# Side-chain swaps in a minibinder against the chaperone HslO

The site considered here mixes nonpolar side chains, cysteines and acidic groups across helices, strands and loops. Any partner for such a surface faces the problem of burying greasy groups without stranding polar ones away from water. The target was the Hsp33 family molecular chaperone HslO from Lactobacillales, possibly a single domain of it, and the binder was a 94-residue minibinder.

Target sequence: ILEKMPVQFKCDCSKEKFATALIAVGIDELNAMIDEDQGAEAVCQFCNNKYHYSEEELIELRDEAIRNTKQK

Starting binder: QSSIRVFPFIFILRLRGGNSYRKYYIFIIMLIKSLAEESEDEEEVIEEAKRIVREAREEGLSPEEAAKRVIDYLASKFGNAEAFREAFEAFLRN

Here is the predicted structure of the unmutated complex.
């Protein structure tokens, strides 16, 4: 038994974590994703979970990014 | 204050555009969000990463070289180069 450390069994991904990261990418890049890709799919390489973001969901994330800048 | 997980999420993005700098840029930002969640320095780290990419692009470096510069910065900032390098290598394979 080589690498049996407990931390290797816990994946820390979620749709919400990827969503938060997408918001941090910024308004300009989110607009480009909406316009050019009409969606996105993130696949975690550790647990192989798939998180789909529709065009509508990307728009919601872009709007959240806009609201975050207004708090400043 | 918050503990950072040892294994940051590595992902494959399926995008139609094919803009190599966009994929690397998104990867970098998402990696920072995964590793620096709730860090008071998070915003500063993201802005520095963006600056590093912009400077590398102006120098004519490849997206891979630009991302490597950011990975070196993050490894120095957070002191765990192995996790960042492993995430970057997995990204390059996909």
């Amino acid at each position: 038994i080589l690498e049996k450390m407990p931390v290797q069994f816990k994946c820390d991904c979620s749709k919400e974590k990827f969503a938060t990261a997408l918001i941090a990418v910024g308004i300009d890049e989110l607009n480009a994703m909406i316009d050019e890709d009409q969606g996105a799919e993130a696949v975690c390489q550790f647990c192989n979970n798939k998180y789909h973001y529709s065009e509508e969901e990307l728009i919601e994330l872009r709007d959240e990014a806009i609201r975050n800048t207004k708090q400043k | 204050q918050s503990s950072i997980r040892v294994f940051p999420f590595i992902f494959i993005l399926r995008l139609r555009g094919g803009n190599s700098y966009r994929k690397y840029y998104i990867f970098i930002i998402m990696l920072i969000k995964s590793l620096a969640e709730e860090s008071e320095d998070e915003e500063e780290v993201i802005e520095e990463a963006k600056r590093i990419v912009r400077e590398a692009r102006e120098e004519g470096l490849s997206p891979e070289e630009a991302a490597k510069r950011v990975i070196d910065y993050l490894a120095s900032k957070f002191g765990n180069a192995e996790a960042f390098r492993e995430a970057f290598e997995a990204f390059l394979r996909n």

All structures were modelled, and each effect reflects how a prediction rated the interface, with nothing measured. The starting design had no reliable placement on the target. Each variant was built on the best design so far and compared with it, and swaps always refer to binder positions.

## 1. F9P+R14K

F9P+R14K was predicted to be neutral. Binder Pro9, in a loop, only grazed target Cys13, while binder Lys14, in the strand, formed a backbone hydrogen bond with target Glu41. Such a bond does not require a particular side chain. These contacts brought no advantage, and the starting design stayed.

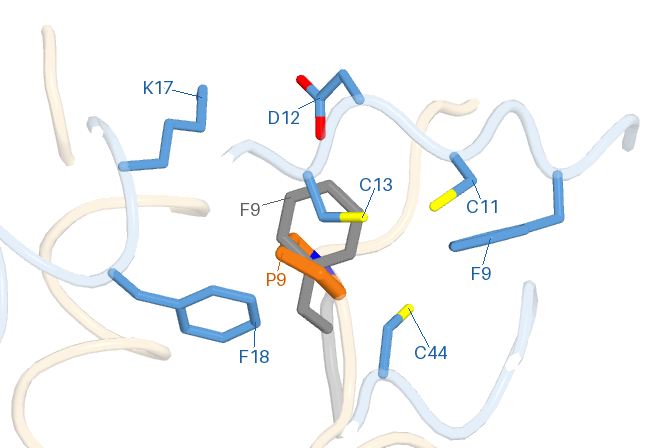
F9P near target Cys13, Lys17 and Phe18, with the old side chain in gray, the new one in orange and target residues in blue. These views use one predicted model apiece and draw its polar contacts as dashes; only those that persist from model to model count as bonds in the text.

## 2. F9L+I46L

Computed binding did not move with F9L+I46L. Leucine replaced an aromatic ring in the binder's loop and its own isomer in the second helix, keeping both positions nonpolar. The binder still found no settled position, so the variant said little about either residue and was not kept.

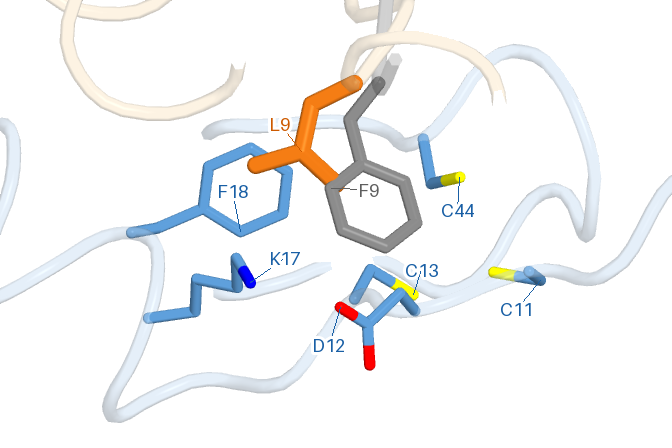
F9L with target Cys13, Lys17 and Phe18.

## 3. R5K+L13F+G17P

R5K+L13F+G17P also came out neutral in the prediction. The swaps preserved a positive charge, enlarged a strand side chain and stiffened a loop. No dependable complex emerged before or after, leaving no contacts to interpret, and the starting design remained the reference.

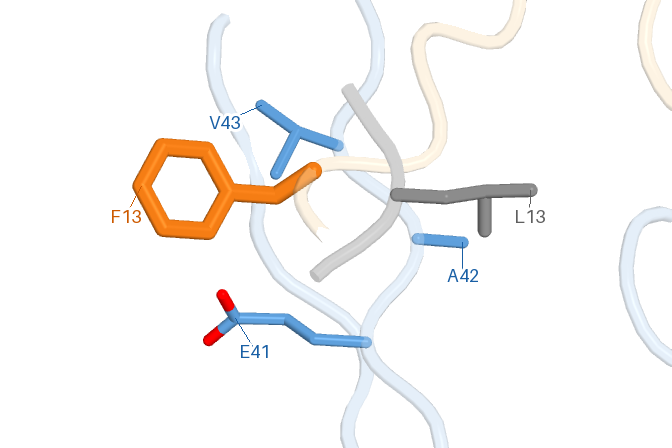
L13F beside target Glu41, Ala42 and Val43.

## 4. Y25I+A90I

Y25I+A90I was predicted to be beneficial and became the best design so far. Binder Ile25, in the first helix, brushed target Glu29, and binder Ile90, in the fourth, brushed target Gln45. Such faint contacts hardly explained the gain, and neither swap was tested alone.

The binder now had a defined position, however. Its strand paired with the target's strand at Val43, while its first helix lay against target helix residues including Ala21, Val25 and Met33.

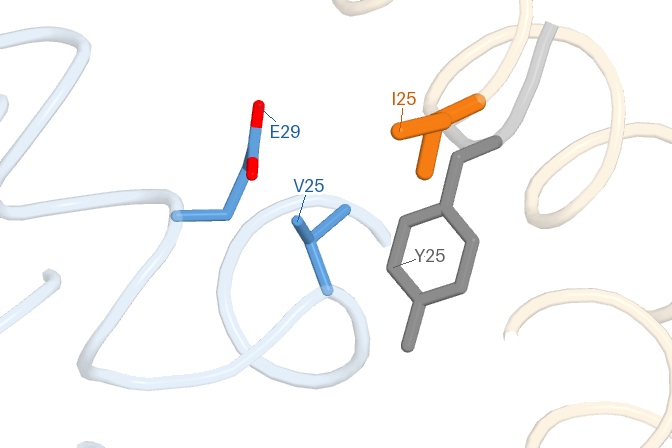
Y25I with target Val25 and Glu29.

## 5. F9M+I25E+K50Y

With F9M+I25E+K50Y, computed binding fell sharply and the binder lost its defined position. Binder Phe9 had packed against target Cys13 and Phe18, and binder Lys50, in the second helix, had touched target Val25 and hydrogen-bonded to its backbone. Binder Glu25 also brought an acid to a position near target Glu29. Charge repulsion or the loss of either anchor could have been responsible. The variant was dropped.

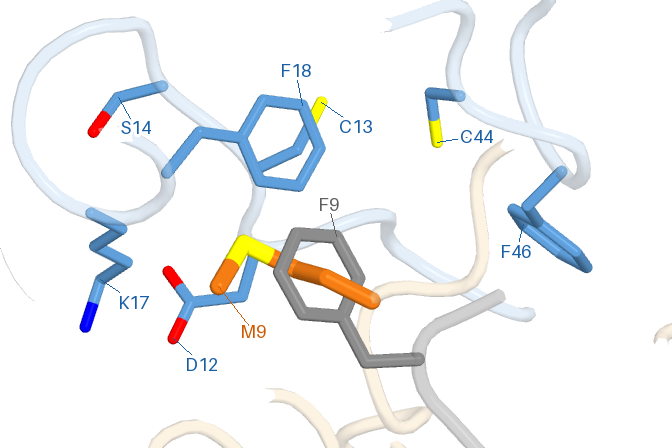
F9M among target Cys13, Lys17, Phe18 and Phe46.

## 6. P8A+L13T+R16K

P8A+L13T+R16K was predicted to be harmless, but offered no gain and was not adopted. Binder Pro8 had skimmed target Phe46, whereas Ala8 rested on target Phe9. In the strand, binder Leu13 had packed on target Ala42, and the smaller, more polar Thr13 merely grazed target Glu41. Binder Lys16 lay against target Asp37 as arginine had. Elsewhere, new contacts near the target's N-terminus may have offset lost ones with its Ala32, Met33 and Phe46.

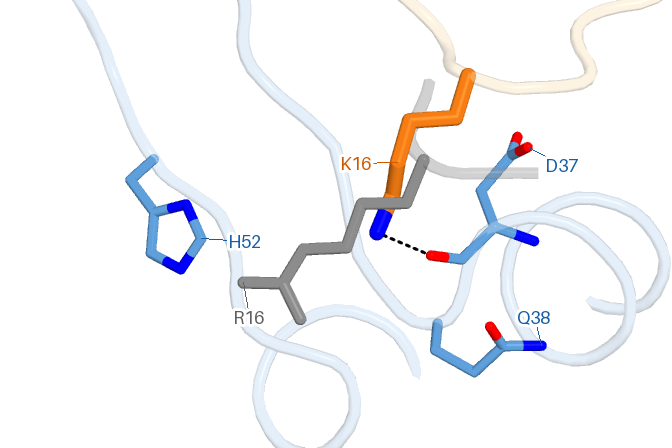
R16K beside target Asp37 and Gln38.

## 7. F7K+I12H+K33L

F7K+I12H+K33L left computed binding about level, and none of the swaps was carried forward. Binder Lys7 still packed on target Phe46, presumably through its hydrocarbon stem. Binder His12 gave up isoleucine's contact with target Gln45 but kept the backbone hydrogen bond to target Val43, which suggested that strand pairing mattered more there than side-chain identity. Binder Leu33 held on to target Thr20 and Ala21, though it no longer reached Ala24.

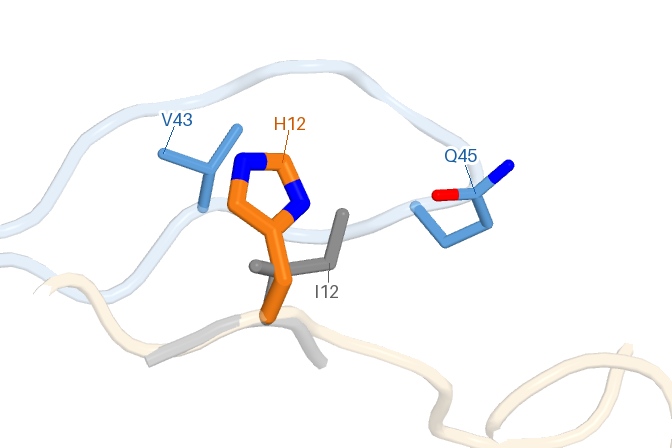
I12H with target Val43 and Gln45.

## 8. F7Y+R22F+I90S

F7Y+R22F+I90S was predicted to be deleterious, and no reliable complex remained. Binder Arg22, in the first helix, had formed salt bridges with target Glu29, Glu36 and Asp37 while packing on Ala32 and Met33. Phenylalanine cannot compensate an acidic cluster, making R22F a plausible cause. The other swaps altered binder residues that had touched target Phe46 and Gln45, so they may have contributed. The variant was set aside.

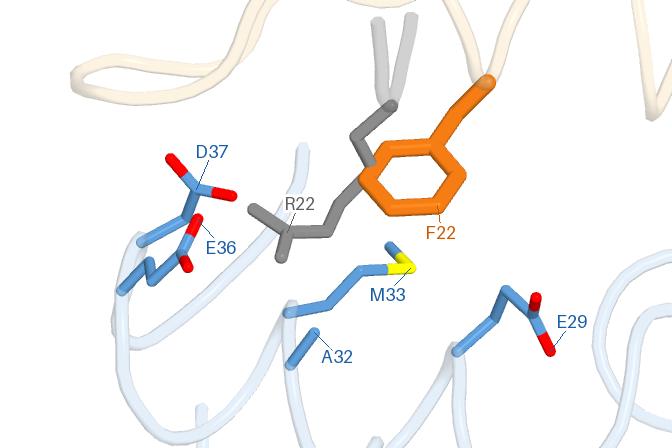
R22F with target Glu29, Ala32, Met33, Glu36 and Asp37.

## 9. F9Y+L13I+G17S

F9Y+L13I+G17S raised computed binding greatly, and all three swaps were carried forward. Binder Tyr9 kept the contact with target Cys13 and packed on Lys17 in place of Phe18. Binder Ile13 stayed on target Ala42, with a β-branched shape that generally suits strands. Binder Ser17 retained glycine's backbone hydrogen bond to target Asp37 and added another through its hydroxyl.

The unchanged binder Phe11 also gained packing on target Cys13, Cys44 and Tyr51. Better seating of the whole strand was a reasonable inference, though no single swap could be credited.

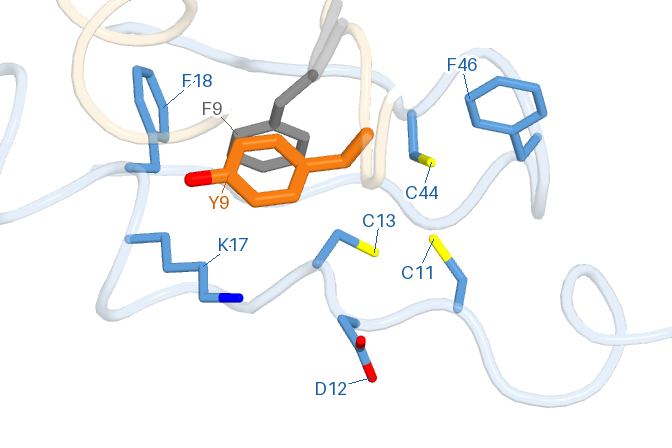
F9Y near target Cys13, Lys17 and Phe18.

## 10. V6I+F11I+I26Q

V6I+F11I+I26Q was predicted to be very harmful, leaving the binder without a stable placement. Binder Val6 had made no lasting contact. Binder Phe11, by contrast, had lain among target Cys13, Ala42, Val43, Cys44 and Tyr51, and binder Ile26 had covered target Leu22 and Met33. Shrinking the former and making the latter polar probably undermined the hydrophobic center of the interface. The swaps were discarded.

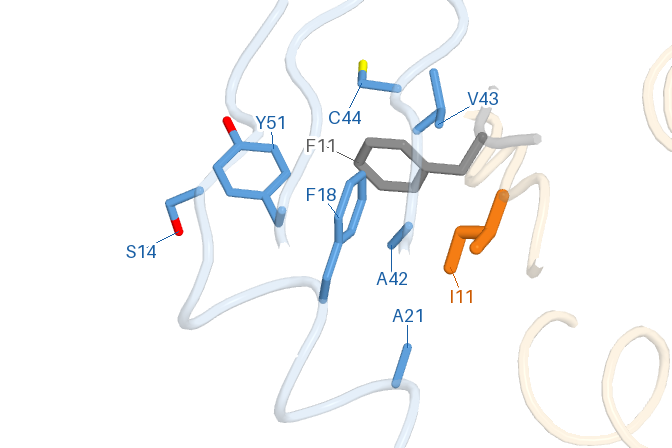
F11I among target Phe18, Ala42, Val43, Cys44 and Tyr51.

## 11. P8H+Y21L+I25L

Computed binding went up by a wide margin with P8H+Y21L+I25L, which became the best design so far. Binder Pro8 had only skimmed target Phe46, but His8 formed a backbone hydrogen bond with target Asp12. Unlike proline, histidine has a backbone NH and leaves the loop freer to adjust. Binder Leu25 packed on target Val25, which isoleucine had just brushed, while position 21 made no steady contact before or after.

Binder Ile13 also shifted from target Ala42 to Phe18 and Ala40, and binder Ile26 reached Phe18 too. This repacking may have shared in the gain, despite a few contacts lost elsewhere.

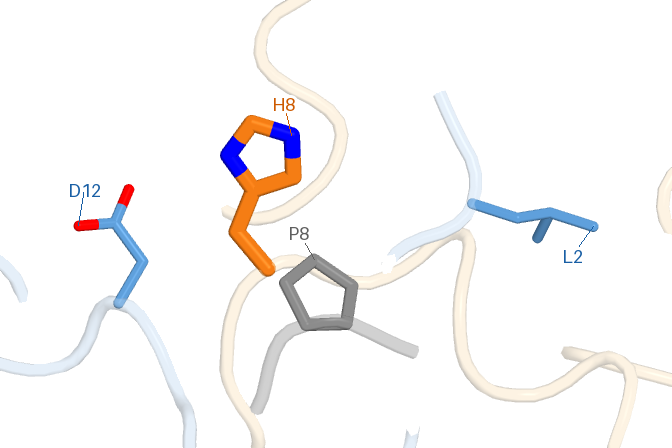
P8H with target Leu2 and Asp12.

## 12. F7Y+I13V+L15F

F7Y+I13V+L15F was predicted to be strongly deleterious and was rejected. Binder Val13, a carbon shorter than isoleucine, kept target Phe18 but lost Ala40. Binder Phe15 added target Met33 to leucine's contacts with Asp37 and Ala40, and binder Tyr7 lay more fully on target Phe46. Binder Arg14, however, came off target Val43. The bulkier ring at 15 may have displaced the strand; in any case, the added contacts did not make a better design.

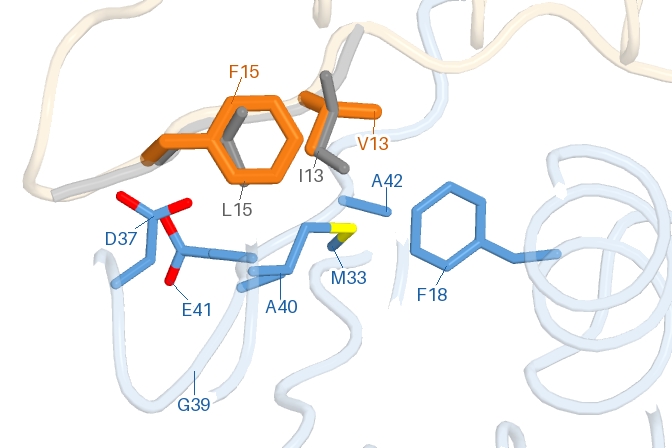
I13V+L15F with target Phe18, Met33, Asp37 and Ala40.

## 13. R5K+F11A+I13L

R5K+F11A+I13L sent computed binding steeply down and was not kept. Binder Ala11 touched only target Phe18, giving up the ring's packing on Cys13, Ala42, Cys44 and Tyr51. Binder Leu13 moved from target Phe18 and Ala40 to Ala42, and binder Ile26 lost target Phe18 and Met33. Position 5 had no steady contact with either side chain, so a hollowed-out hydrophobic center was the likeliest explanation.

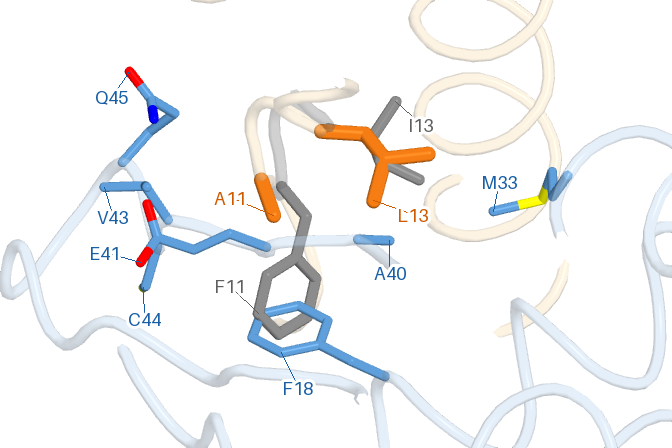
F11A+I13L with target Phe18, Met33, Ala40, Val43 and Cys44.

## 14. R16K+R22L+K33Y

The prediction rated R16K+R22L+K33Y as highly harmful, and the best design so far stood. Binder Leu22 still packed on target Glu29 and Met33, but arginine's salt bridges to Glu29, Glu36 and Asp37 were gone. As with R22F, nonpolar bulk appeared to be a poor substitute for charge.

Binder Lys16 kept a backbone bond to target Asp37 but lost its packing there and the hydrogen bond to Gln38. Binder Tyr33 stayed on target Thr20 and traded Ala21 for Ala24. Either could have added to the decline.

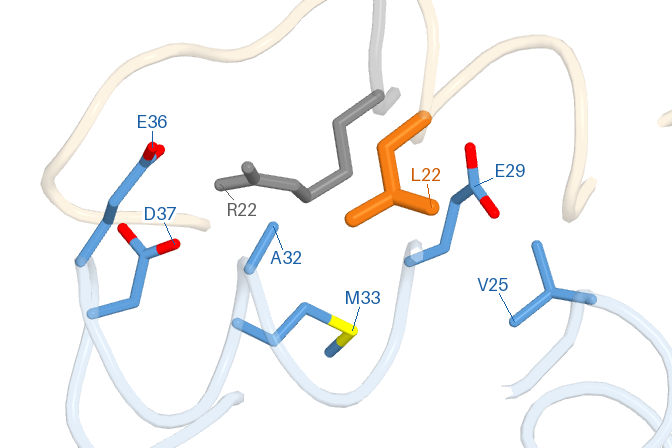
R22L with target Glu29, Met33, Glu36 and Asp37.

## 15. R5K+F11V+R16K

Computed binding went down with R5K+F11V+R16K, and the variant was dropped. Binder Val11 reached target Phe18 and Ala42 but fell short of Cys13, Cys44 and Tyr51. Binder Lys16 lost the backbone bond to target Asp37, as did binder His8 its bond to target Asp12, while position 5 remained unengaged. Together with the isoleucine and alanine variants, this suggested that position 11 needed the reach and flat face of a ring.

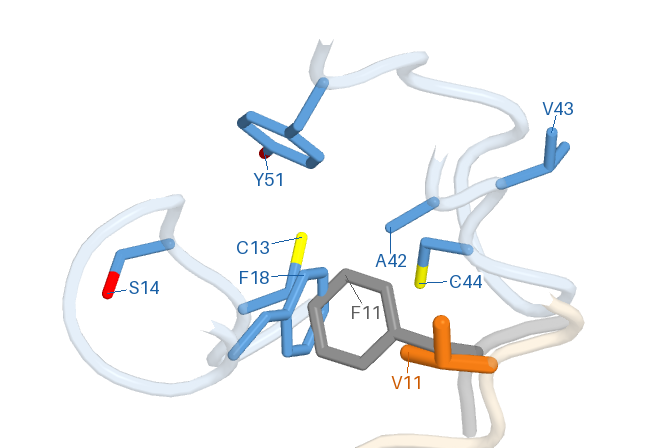
F11V among target Cys13, Phe18, Ala42, Cys44 and Tyr51.

## 16. Y9L+L15F+R22N

Y9L+L15F+R22N was predicted to be severely deleterious, and the model could no longer place the binder with confidence. The swaps removed the binder ring that had rested on target Cys13 and Lys17, enlarged the residue facing target Asp37 and Ala40, and put a short, neutral amide where Arg22 had met the target's acids. Polarity alone may not have sufficed at 22, but the effects could not be separated. None was retained.

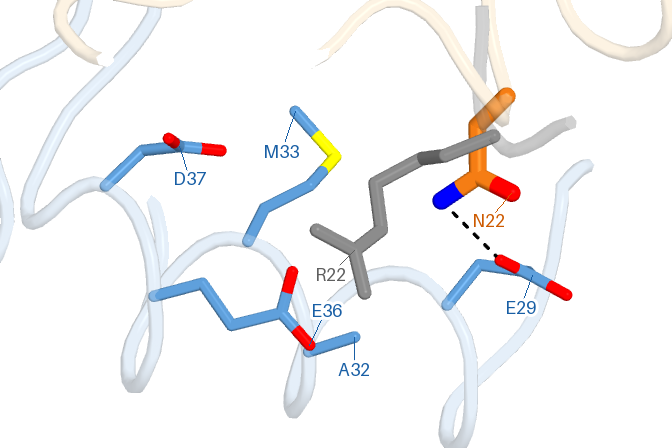
R22N near target Glu29, Glu36 and Asp37.

## 17. R16K+S76R

R16K+S76R was predicted to be neutral and was not adopted. Binder Lys16 packed on target Asp37 and hydrogen-bonded to Gln38, though the backbone bond to Asp37 was lost. Binder position 76, in the third helix, made no steady contact as serine or arginine. Binder His8 still bonded to target Asp12, but no longer backbone to backbone. Lysine thus seemed an adequate stand-in at 16.

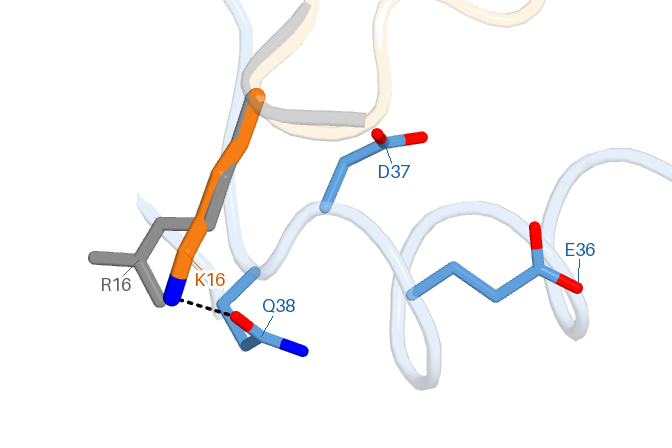
R16K with target Glu36, Asp37 and Gln38.

## 18. R16K+R57K

R16K+R57K made no real difference to computed binding, so the best design so far stayed. Binder Lys16 again kept the packing on target Asp37 and the bond to Gln38 while losing its backbone bond. Binder position 57, in the second helix, had no lasting target contact in either form. This tolerance suggested that the declines in variants 14 and 15 came mainly from the swaps accompanying R16K.

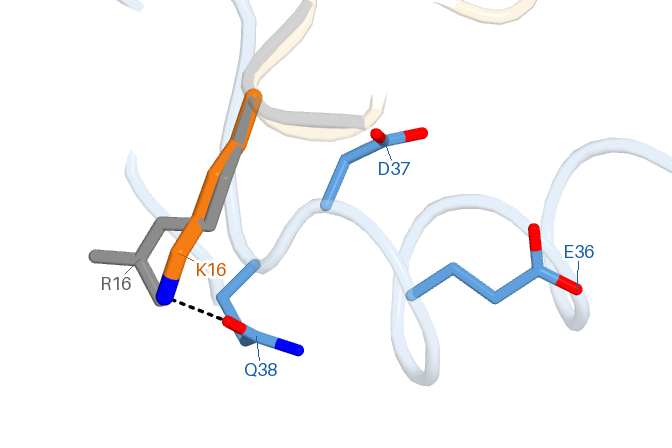
R16K alongside target Glu36, Asp37 and Gln38.

## 19. H8Y+L15M+I29T

H8Y+L15M+I29T was predicted to be very harmful and was discarded. Binder Tyr8 preserved the backbone bond to target Asp12 and added packing there. Binder Met15 stayed on target Asp37 but exchanged Ala40 for Met33. In the first helix, binder Thr29 kept target Ala21 and Ala24 but lost Val25, as did binder Leu25. A smaller, polar residue with a weaker helix preference may have loosened this nonpolar patch, although I29T was not tested alone.

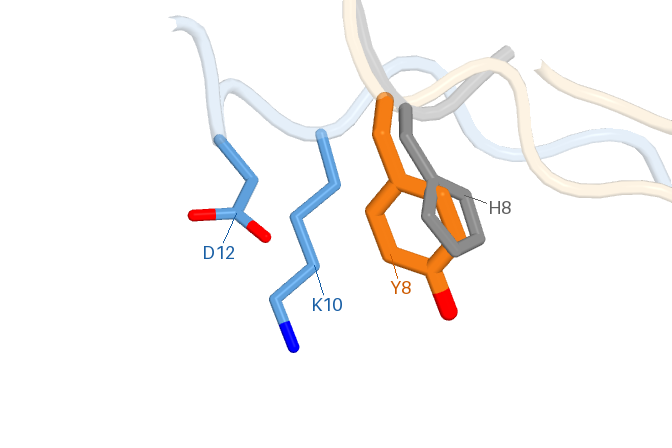
H8Y with target Lys10 and Asp12.

## The resulting design

The overall best was variant 11, which differed from the start by P8H+F9Y+L13I+G17S+Y21L+Y25L+A90I. Its predicted binding was far better than the starting design's, and its interface was modelled with confidence.

Final binder: QSSIRVFHYIFIIRLRSGNSLRKYLIFIIMLIKSLAEESEDEEEVIEEAKRIVREAREEGLSPEEAAKRVIDYLASKFGNAEAFREAFEIFLRN

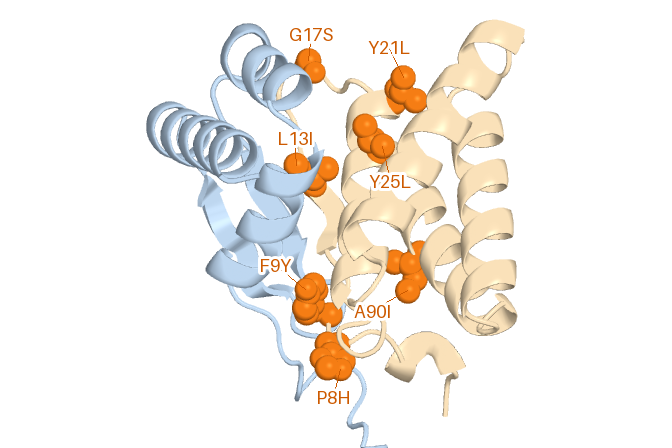
The whole final complex, with the target in pale blue, the binder in pale orange and side chains that differ from the start as orange spheres.

## What this target wants from a binder

The predictions favored a binder strand that paired with the target's backbone at Gln45, Val43 and Glu41, through binder positions 10, 12 and 14. On its nonpolar face, they favored an aromatic ring at 11 against target Cys13, Phe18, Cys44 and Tyr51, and isoleucine at 13 against Phe18 and Ala40. In the flanking loops, the preferred binder had a non-proline residue at 8 bonding to target Asp12, tyrosine at 9, leucine at 15 and a small hydrogen-bond donor at 17 for target Asp37.

Along the binder's first helix, the predictions favored aliphatic side chains at 25, 26 and 29, covering target Phe18, Ala21, Leu22, Val25 and Met33. Beside them, binder Arg22 supplied a long, positive side chain for target Glu29, Glu36 and Asp37, and binder Lys50 bonded to the target's backbone at Ala24 and Val25. Either arginine or lysine served at binder position 16.

The changes to avoid, on these predictions, were shrinking binder Phe11, removing the charge at 22, replacing Leu15 with phenylalanine or methionine, and putting polar groups at 25, 26 or 29. Each appeared only alongside other swaps, so these preferences were inferences, best supported at positions 11 and 22.